A histidine on one of the target's helices sits amid the nanobody's loops, offering both a ring to lean against and nitrogens for hydrogen bonding. The target is a PadR family transcriptional regulator from Actinomycetota, possibly a single domain of it. All structures and binding outcomes here are computed, not measured.

Target sequence: MVTPQMLKGVLPIVVLWSLADEDAYGYAILRKLRDAGFGGVGDASVYGTLQRHHDAGFVTSYLGDGGQGPARRYYTLTPSGRLALEHARHDWHALVRAVSAVVPAAEGQIA

Starting nanobody: QVQLAESGGGLVQAGGSLRLSCAASGRTDSISIMGWFRQAPGKERDFVAGIYIPSGTTYYADSVKGRFTITRDNYKNTLYLQMDSLKPEDTAVYYCKGTSTNLFSGNYESVWGQGTLVTVSS

A model of the two together, with the target as the first chain:
């Protein structure tokens, strides 16, 4: 149900937060987002977002052990990136609050 | 636009203390993350401490935890770094960084101060 237009606005937040608990390579991030309900998200969007976070100093990358296969590029949050998690969460909830002040909540429906 | 100006650097003996200041001026209402970085001679610029201004949440590099404290004065738009129990390896040029963010564009802009030198003698 998330449209491409809706996704564009939230992709920076959800990509950043996908790294909060553990480092991940790009395809793992893509799968995590799809499993959460962003089924329309594509490779180019995820990697482009990672690049912008990298340029901002929130994310860096390294070549991880690929086991028997080729090394994979893992992404990790920098300390500035962990501060950006707080900013992203704060801004998301501020938007939700503002929208909710105009768009009535459905009674007892959503948890 | 935002401008950052650091002050408070100097020469101090090991075990001593210094307090760095970073005064922010200009269009500072968009700055939500501020931090301190340092660059020792011949080394890369490294993270020291940062703060998310609205909540006051802080992060510290492991090498400075328990010795350094980051704080902010909302009235003066000034970021502070209290540095206690200083060691010779803390010798570096210290830089203030401010980050403005537009969550939904994914465009994050950063501004750096010019730096202030801290020398810790043995």
């Amino acid at each position: 149900m998330v449209t491409p237009q809706m996704l564009k606005g939230v992709l920076p937040i959800v990509v950043l937060w996908s790294l909060a608990d553990e480092d991940a390579y790009g395809y793992a991030i893509l799968r995590k987002l799809r499993d959460a309900g962003f089924g329309g998200v594509g490779d180019a969007s995820v990697y482009g977002t990672l690049q912008r976070h990298h340029d901002a100093g929130f994310v860096t990358s390294y070549l991880g052990d690929g086991g028997q296969g080729p090394a994979r590029r893992y992404y990790t949050l920098t300390p500035s990136g962990r501060l950006a998690l707080e900013h992203a969460r704060h801004d998301w909830h501020a938007l939700v609050r503002a929208v909710s002040a105009v768009v009535p909540a459905a009674e007892g429906q959503i948890a | 636009q935002v401008q950052l100006a650091e002050s408070g650097g100097g020469l101090v003996q090991a075990g001593g203390s210094l307090r760095l200041s970073c005064a922010a001026s200009g269009r500072t209402d968009s700055i939500s993350i501020m931090g301190w970085f340092r660059q020792a001679p011949g080394k890369e610029r490294d993270f020291v401490a940062g703060i998310y201004i609205p909540s006051g949440t802080t992060y510290y590099a492991d090498s400075v935890k328990g010795r350094f404290t980051i704080t902010r004065d909302n009235y003066k738009n000034t970021l502070y770094l209290q540095m206690d129990s200083l060691k010779p390896e803390d010798t570096a040029v210290y830089y203030c960084k401010g980050t403005s963010t537009n969550l939904f564009s994914g465009n994050y802009e950063s501004v750096w101060g010019q730096g202030t030198l801290v020398t810790v003698s043995s």

Numbering is sequential along each chain. The histidine is the target's His87, which the starting nanobody meets with Ser32 (CDR1), Tyr52 (CDR2) and Thr101 (CDR3). Replacements are always in the binder. Each trial is compared with the parent, the best design so far, which changes only where stated.

## Trial 1: Y59I

What does Y59I do in CDR2? It comes out ahead in the prediction and joins the parent. Isoleucine keeps tyrosine's contacts with the target's Arg82 and Leu83, so the gain may reflect a better fit of a compact aliphatic group against these side chains.

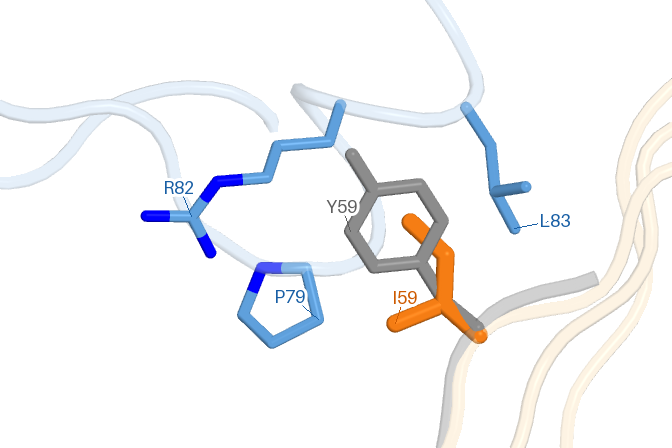
Y59I beside the target's Pro79, Arg82 and Leu83, with the old side chain gray, the new one orange and target residues blue. Throughout, dashed lines are the polar contacts of just the one model drawn; a bond that most other predictions lack is treated as absent in the text.

## Trial 2: N107D

Does N107D, adding a negative charge to CDR3, matter? It is predicted to be harmless, but no help. Neither asparagine nor aspartate makes lasting contact with the target, so the charge probably has no partner.

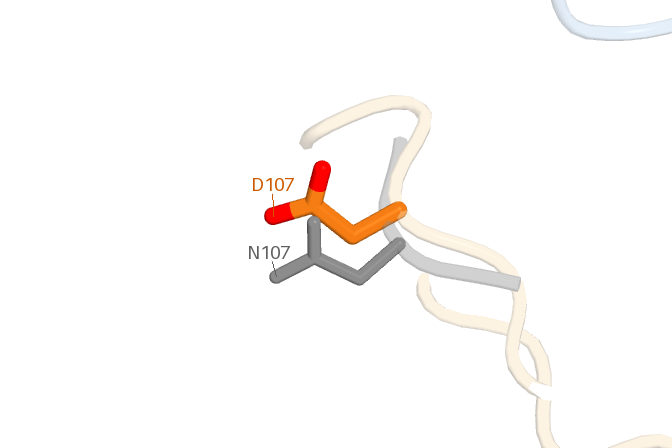
N107D, with no target residue near enough to draw.

## Trial 3: I51Y and G106F

How do two new rings, I51Y in CDR2 and G106F in CDR3, fare? Predicted affinity falls. Tyr51, like isoleucine, only grazes the target's Leu83. Phe106 lies against the target's Pro12, Thr49 and Arg52, where glycine just brushed Arg52, and binder Thr101 gains a hydrogen bond to His87. These added contacts do not explain the loss, and neither replacement can be singled out.

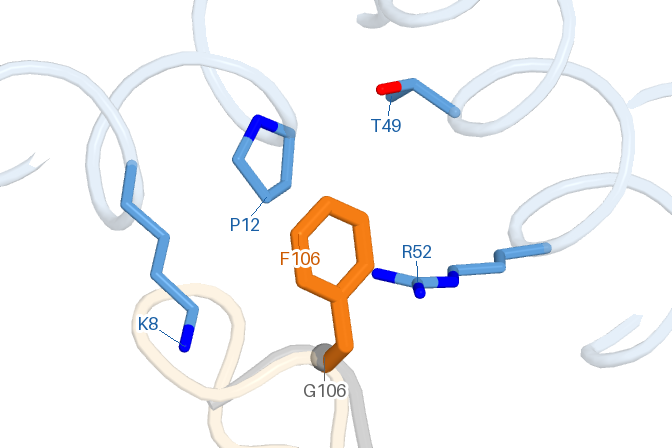
G106F near the target's Lys8, Pro12, Thr49 and Arg52.

## Trial 4: I33V and T101R

What follows from I33V in CDR1 with T101R in CDR3? The pair comes out far behind in the prediction, and the model cannot place the binder reliably. In the parent, Ile33 rests on the target's Phe58, Leu83 and Ala84, and Thr101 on His87. Valine may underfill its space, or the long, charged arginine may crowd His87.

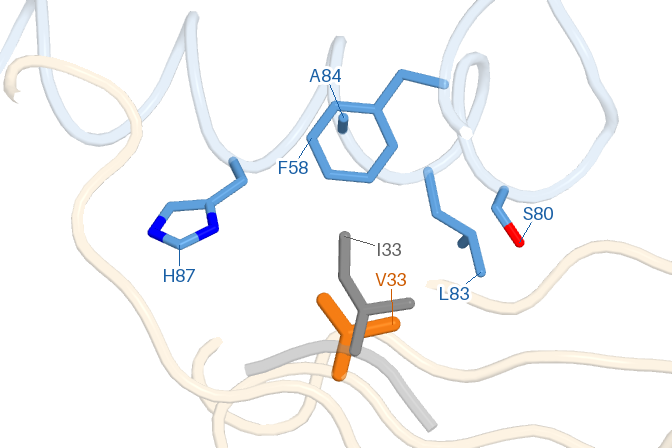
I33V with the target's Phe58, Ser80, Leu83, Ala84 and His87.

## Trial 5: G50W and G106D

What happens with G50W in CDR2 and G106D in CDR3? Predicted affinity falls sharply, and the binding arrangement becomes uncertain. The glycines only skimmed the target's Leu83 and Arg52, respectively. Tryptophan may be too bulky, or the loop may need glycine's flexibility at 106; the trial cannot separate these.

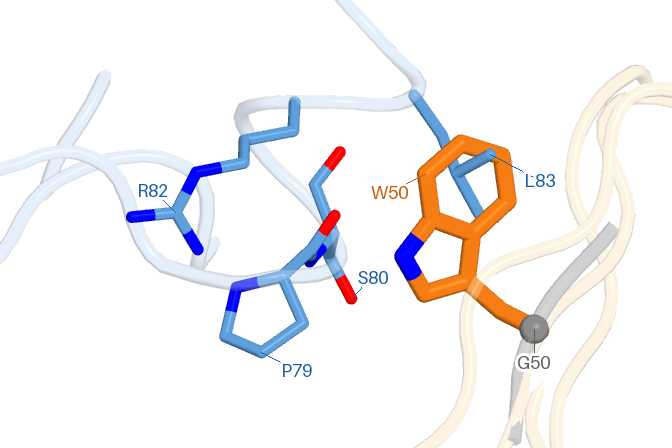
G50W laid onto the parent's pose, near the target's Pro79, Ser80, Arg82 and Leu83.

## Trial 6: T99Y

How does T99Y in CDR3 compare? It is predicted to be helpful and is carried forward. Threonine touched the target's Phe58; tyrosine keeps that contact and reaches Ser80, forming a hydrogen bond. A ring with a polar tip plausibly suits this mixed surface, even though binder Ile33 loses touch with Phe58.

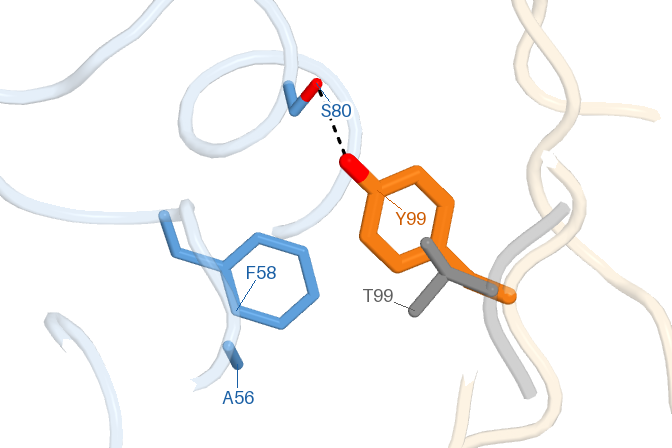
T99Y beside the target's Ala56, Phe58 and Ser80.

## Trial 7: S32D

What is the effect of S32D in CDR1? Predicted affinity stays about level. Serine now only grazes the target's His87, and aspartate sits more fully against it. No hydrogen bond appears, and closer contact alone seems to add little.

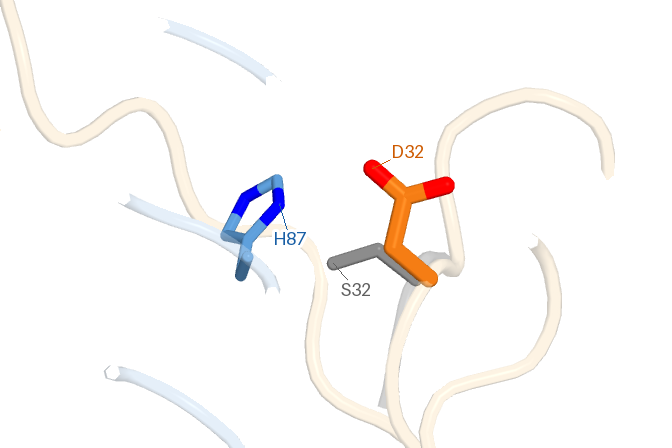
S32D next to the target's His87.

## Trial 8: I59Y

What if I59Y restores the original CDR2 residue? The design comes out behind in the prediction. Both side chains meet the target's Arg82 and Leu83, so the contacts do not explain the difference, but the preference for isoleucine holds with Tyr99 present.

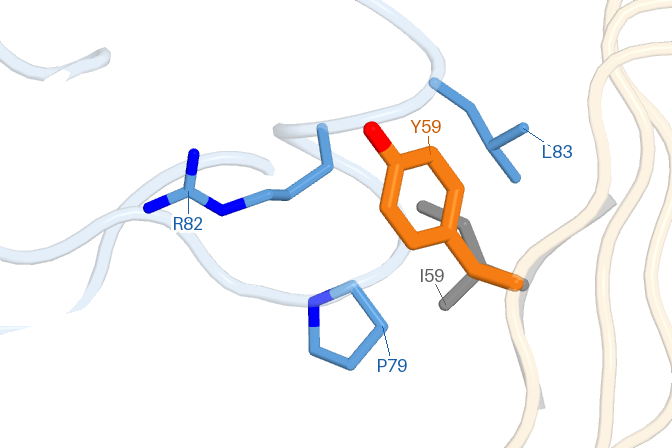
I59Y beside the target's Pro79, Arg82 and Leu83.

## Trial 9: Y99I and F104L

How does CDR3 respond to Y99I with F104L? The pair is predicted to be harmful. Ile99 keeps the target's Phe58 but loses Ser80 and its hydrogen bond. Leu104 keeps the target's Ile13, Asp91 and Leu95 but no longer reaches Trp92. Either shorter reach could be responsible.

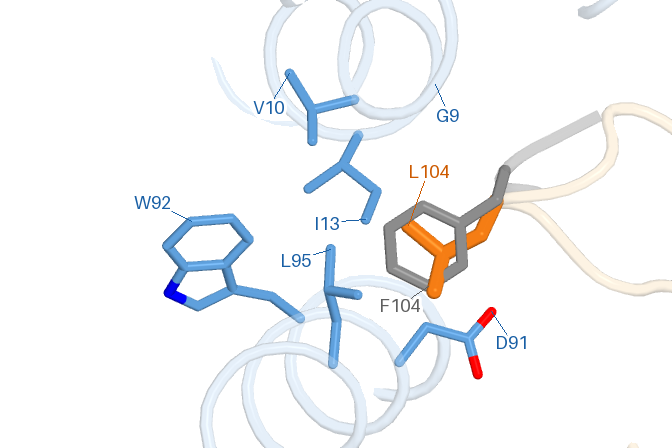
F104L among the target's Gly9, Val10, Ile13, Asp91, Trp92 and Leu95.

## Trial 10: F104G

What comes of F104G, which removes a CDR3 side chain? Predicted affinity falls. Phenylalanine lay against the target's Ile13, Asp91, Trp92 and Leu95, whereas glycine merely skims Gly9 and Asp91. Binder Tyr52 also loses contact with the target's His90. The ring probably contributes by covering a largely hydrophobic patch.

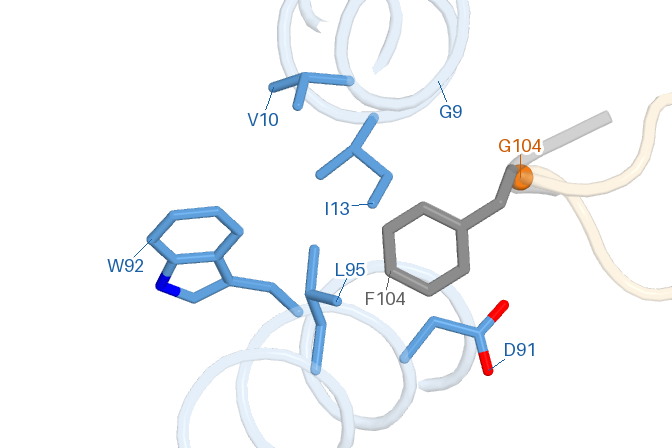
F104G among the target's Gly9, Val10, Ile13, Asp91, Trp92 and Leu95.

## Trial 11: G50L and Y52H

What do G50L and Y52H do together in CDR2? The prediction hardly moves. Leu50 reaches the target's Pro79 and Ser80. His52 retains tyrosine's contacts with the target's Glu86, His87 and His90, adding Leu83 and a hydrogen bond to His87. Binder Pro54 gains His90, while Ile59 loses Arg82. Gains and losses may cancel.

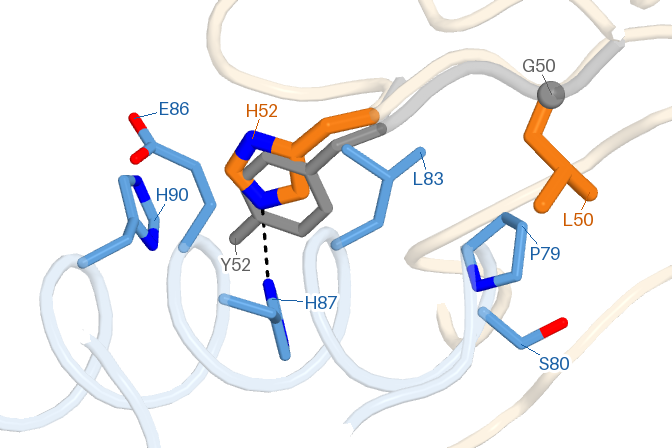
G50L and Y52H with the target's Pro79, Ser80, Leu83, Glu86, His87 and His90.

## Trial 12: I59W

Where does I59W in CDR2 leave the design? It comes out far behind in the prediction. Tryptophan keeps the target's Arg82 and Leu83 and adds Pro79. With isoleucine ahead of tyrosine and far ahead of tryptophan, bulky rings seem to fit poorly here despite their contacts.

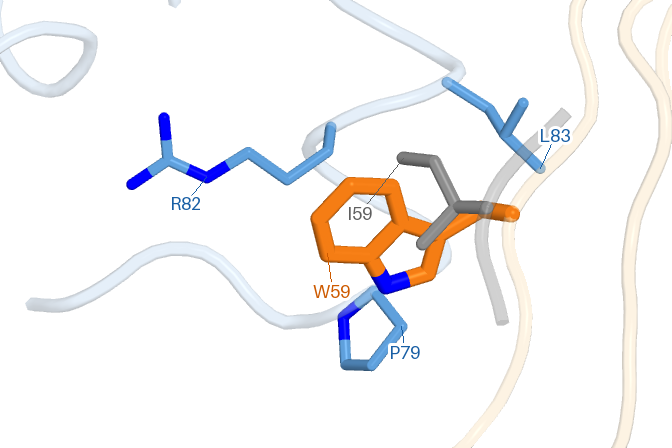
I59W beside the target's Pro79, Arg82 and Leu83.

## Trial 13: I33L

Does I33L, a swap of isomers in CDR1, make a difference? It is predicted to be harmful. Leucine keeps the target's Leu83 and Ala84 and adds Phe58 and His87. However, binder Tyr99 trades its hydrogen bond to Ser80 for one to the target's Ala56 backbone. Leucine's different branching may disturb this neighbor.

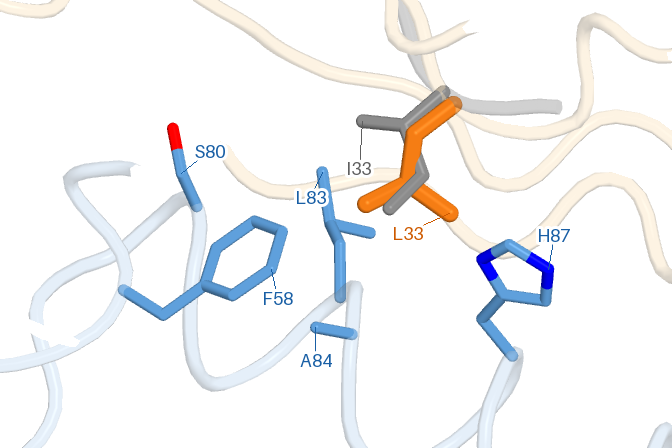
I33L with the target's Phe58, Ser80, Leu83, Ala84 and His87.

## Trial 14: S32D and L103F

What results from S32D in CDR1 with L103F in CDR3? Predicted affinity rises, and both enter the parent. Leu103 touched the target's His87 and Ala88; phenylalanine also reaches Pro12, Ile13, Leu16, His53 and Phe58, apparently filling a mostly hydrophobic pocket. S32D alone was neutral, which points to the ring, although Asp32 now hydrogen-bonds to His87 and may contribute in combination.

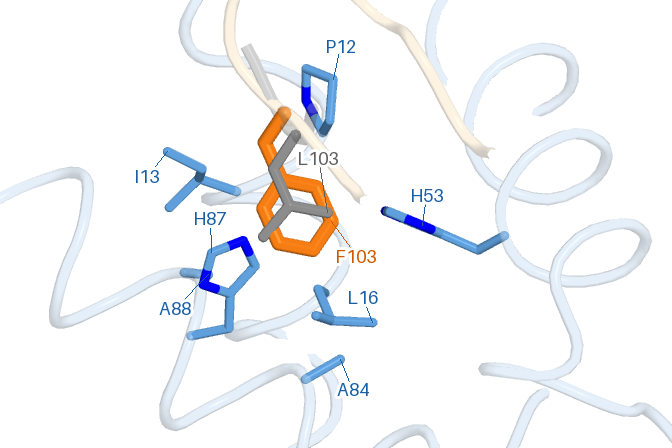
L103F among the target's Pro12, Ile13, Leu16, His53, Ala84, His87 and Ala88.

## Trial 15: Y52H and Y99L

How do Y52H in CDR2 and Y99L in CDR3 fare? They are predicted to be harmless, without a gain. His52 keeps the target's Glu86 and hydrogen-bonds to His87, leaving His90 to binder Pro54. Leu99 keeps the target's Phe58 but loses Ser80. Elsewhere, binder Tyr108 loses His53 and Phe58, while Thr101 gains contact with His87 and Phe103 with Ala84. The Ser80 bond therefore looks dispensable when other contacts compensate.

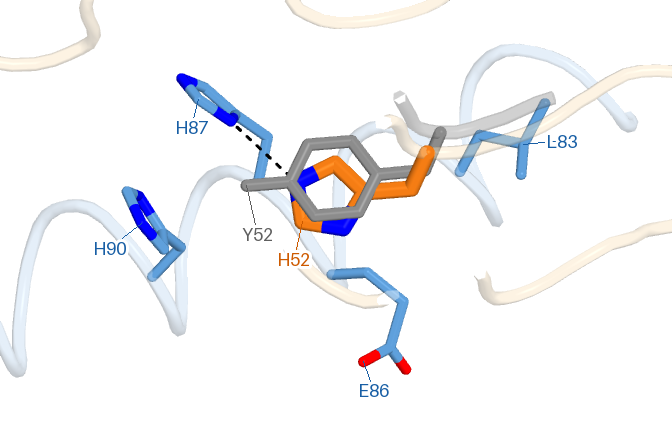
Y52H near the target's Leu83, Glu86, His87 and His90.

## Trial 16: Y108H

What does Y108H do in CDR3? It comes out behind in the prediction. Tyrosine spans the target's Arg52, His53, Ala56 and Phe58, hydrogen-bonding to His53; histidine retains only Ala56. The smaller ring probably lacks the reach, and new contacts from binder Thr101 to His87 and Phe103 to Ala84 do not make up for it.

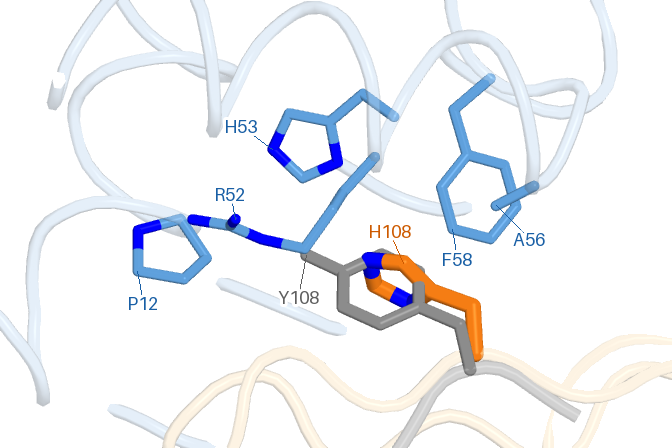
Y108H with the target's Pro12, Arg52, His53, Ala56 and Phe58.

## What the target asks of a binder

The best design is that of trial 14, carrying S32D, Y59I, T99Y and L103F. It comes out far ahead of the start in the prediction, with a confidently modelled interface.

Final nanobody: QVQLAESGGGLVQAGGSLRLSCAASGRTDSIDIMGWFRQAPGKERDFVAGIYIPSGTTIYADSVKGRFTITRDNYKNTLYLQMDSLKPEDTAVYYCKGYSTNFFSGNYESVWGQGTLVTVSS

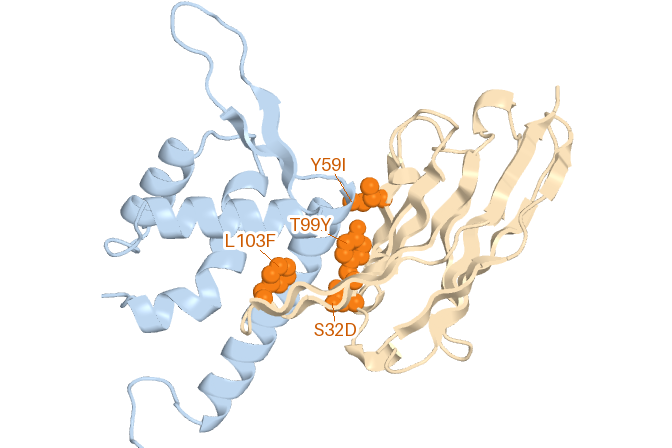
The final complex, with the target pale blue, the binder pale orange and side chains that differ from the start as orange spheres.

The predictions favor aromatic side chains in CDR3. Phe103 fills the pocket around the target's Ile13, Leu16 and Phe58, and Phe104 covers Ile13, Trp92 and Leu95. Tyrosines suit places where packing and hydrogen bonding combine: binder 99 at the target's Phe58 and Ser80, and binder 108 at His53 and Phe58.

Beside the target's Leu83, they favor isoleucine at binder positions 33 and 59, with framework Phe47 resting on Pro79. The target's His87 takes hydrogen bonds from Asp32 and the Thr101 backbone, and a ring at binder 52, where histidine is tolerated in the pairs tried.

They disfavor large rings at 59, leucine at 33, glycine at 104 and histidine at 108. The pairs I33V with T101R and G50W with G106D are best avoided, as, less strongly, are I51Y with G106F and Y99I with F104L, though the blame within each is unresolved. Extra contacts alone do not ensure higher predicted affinity: the side chain's shape must also suit its place.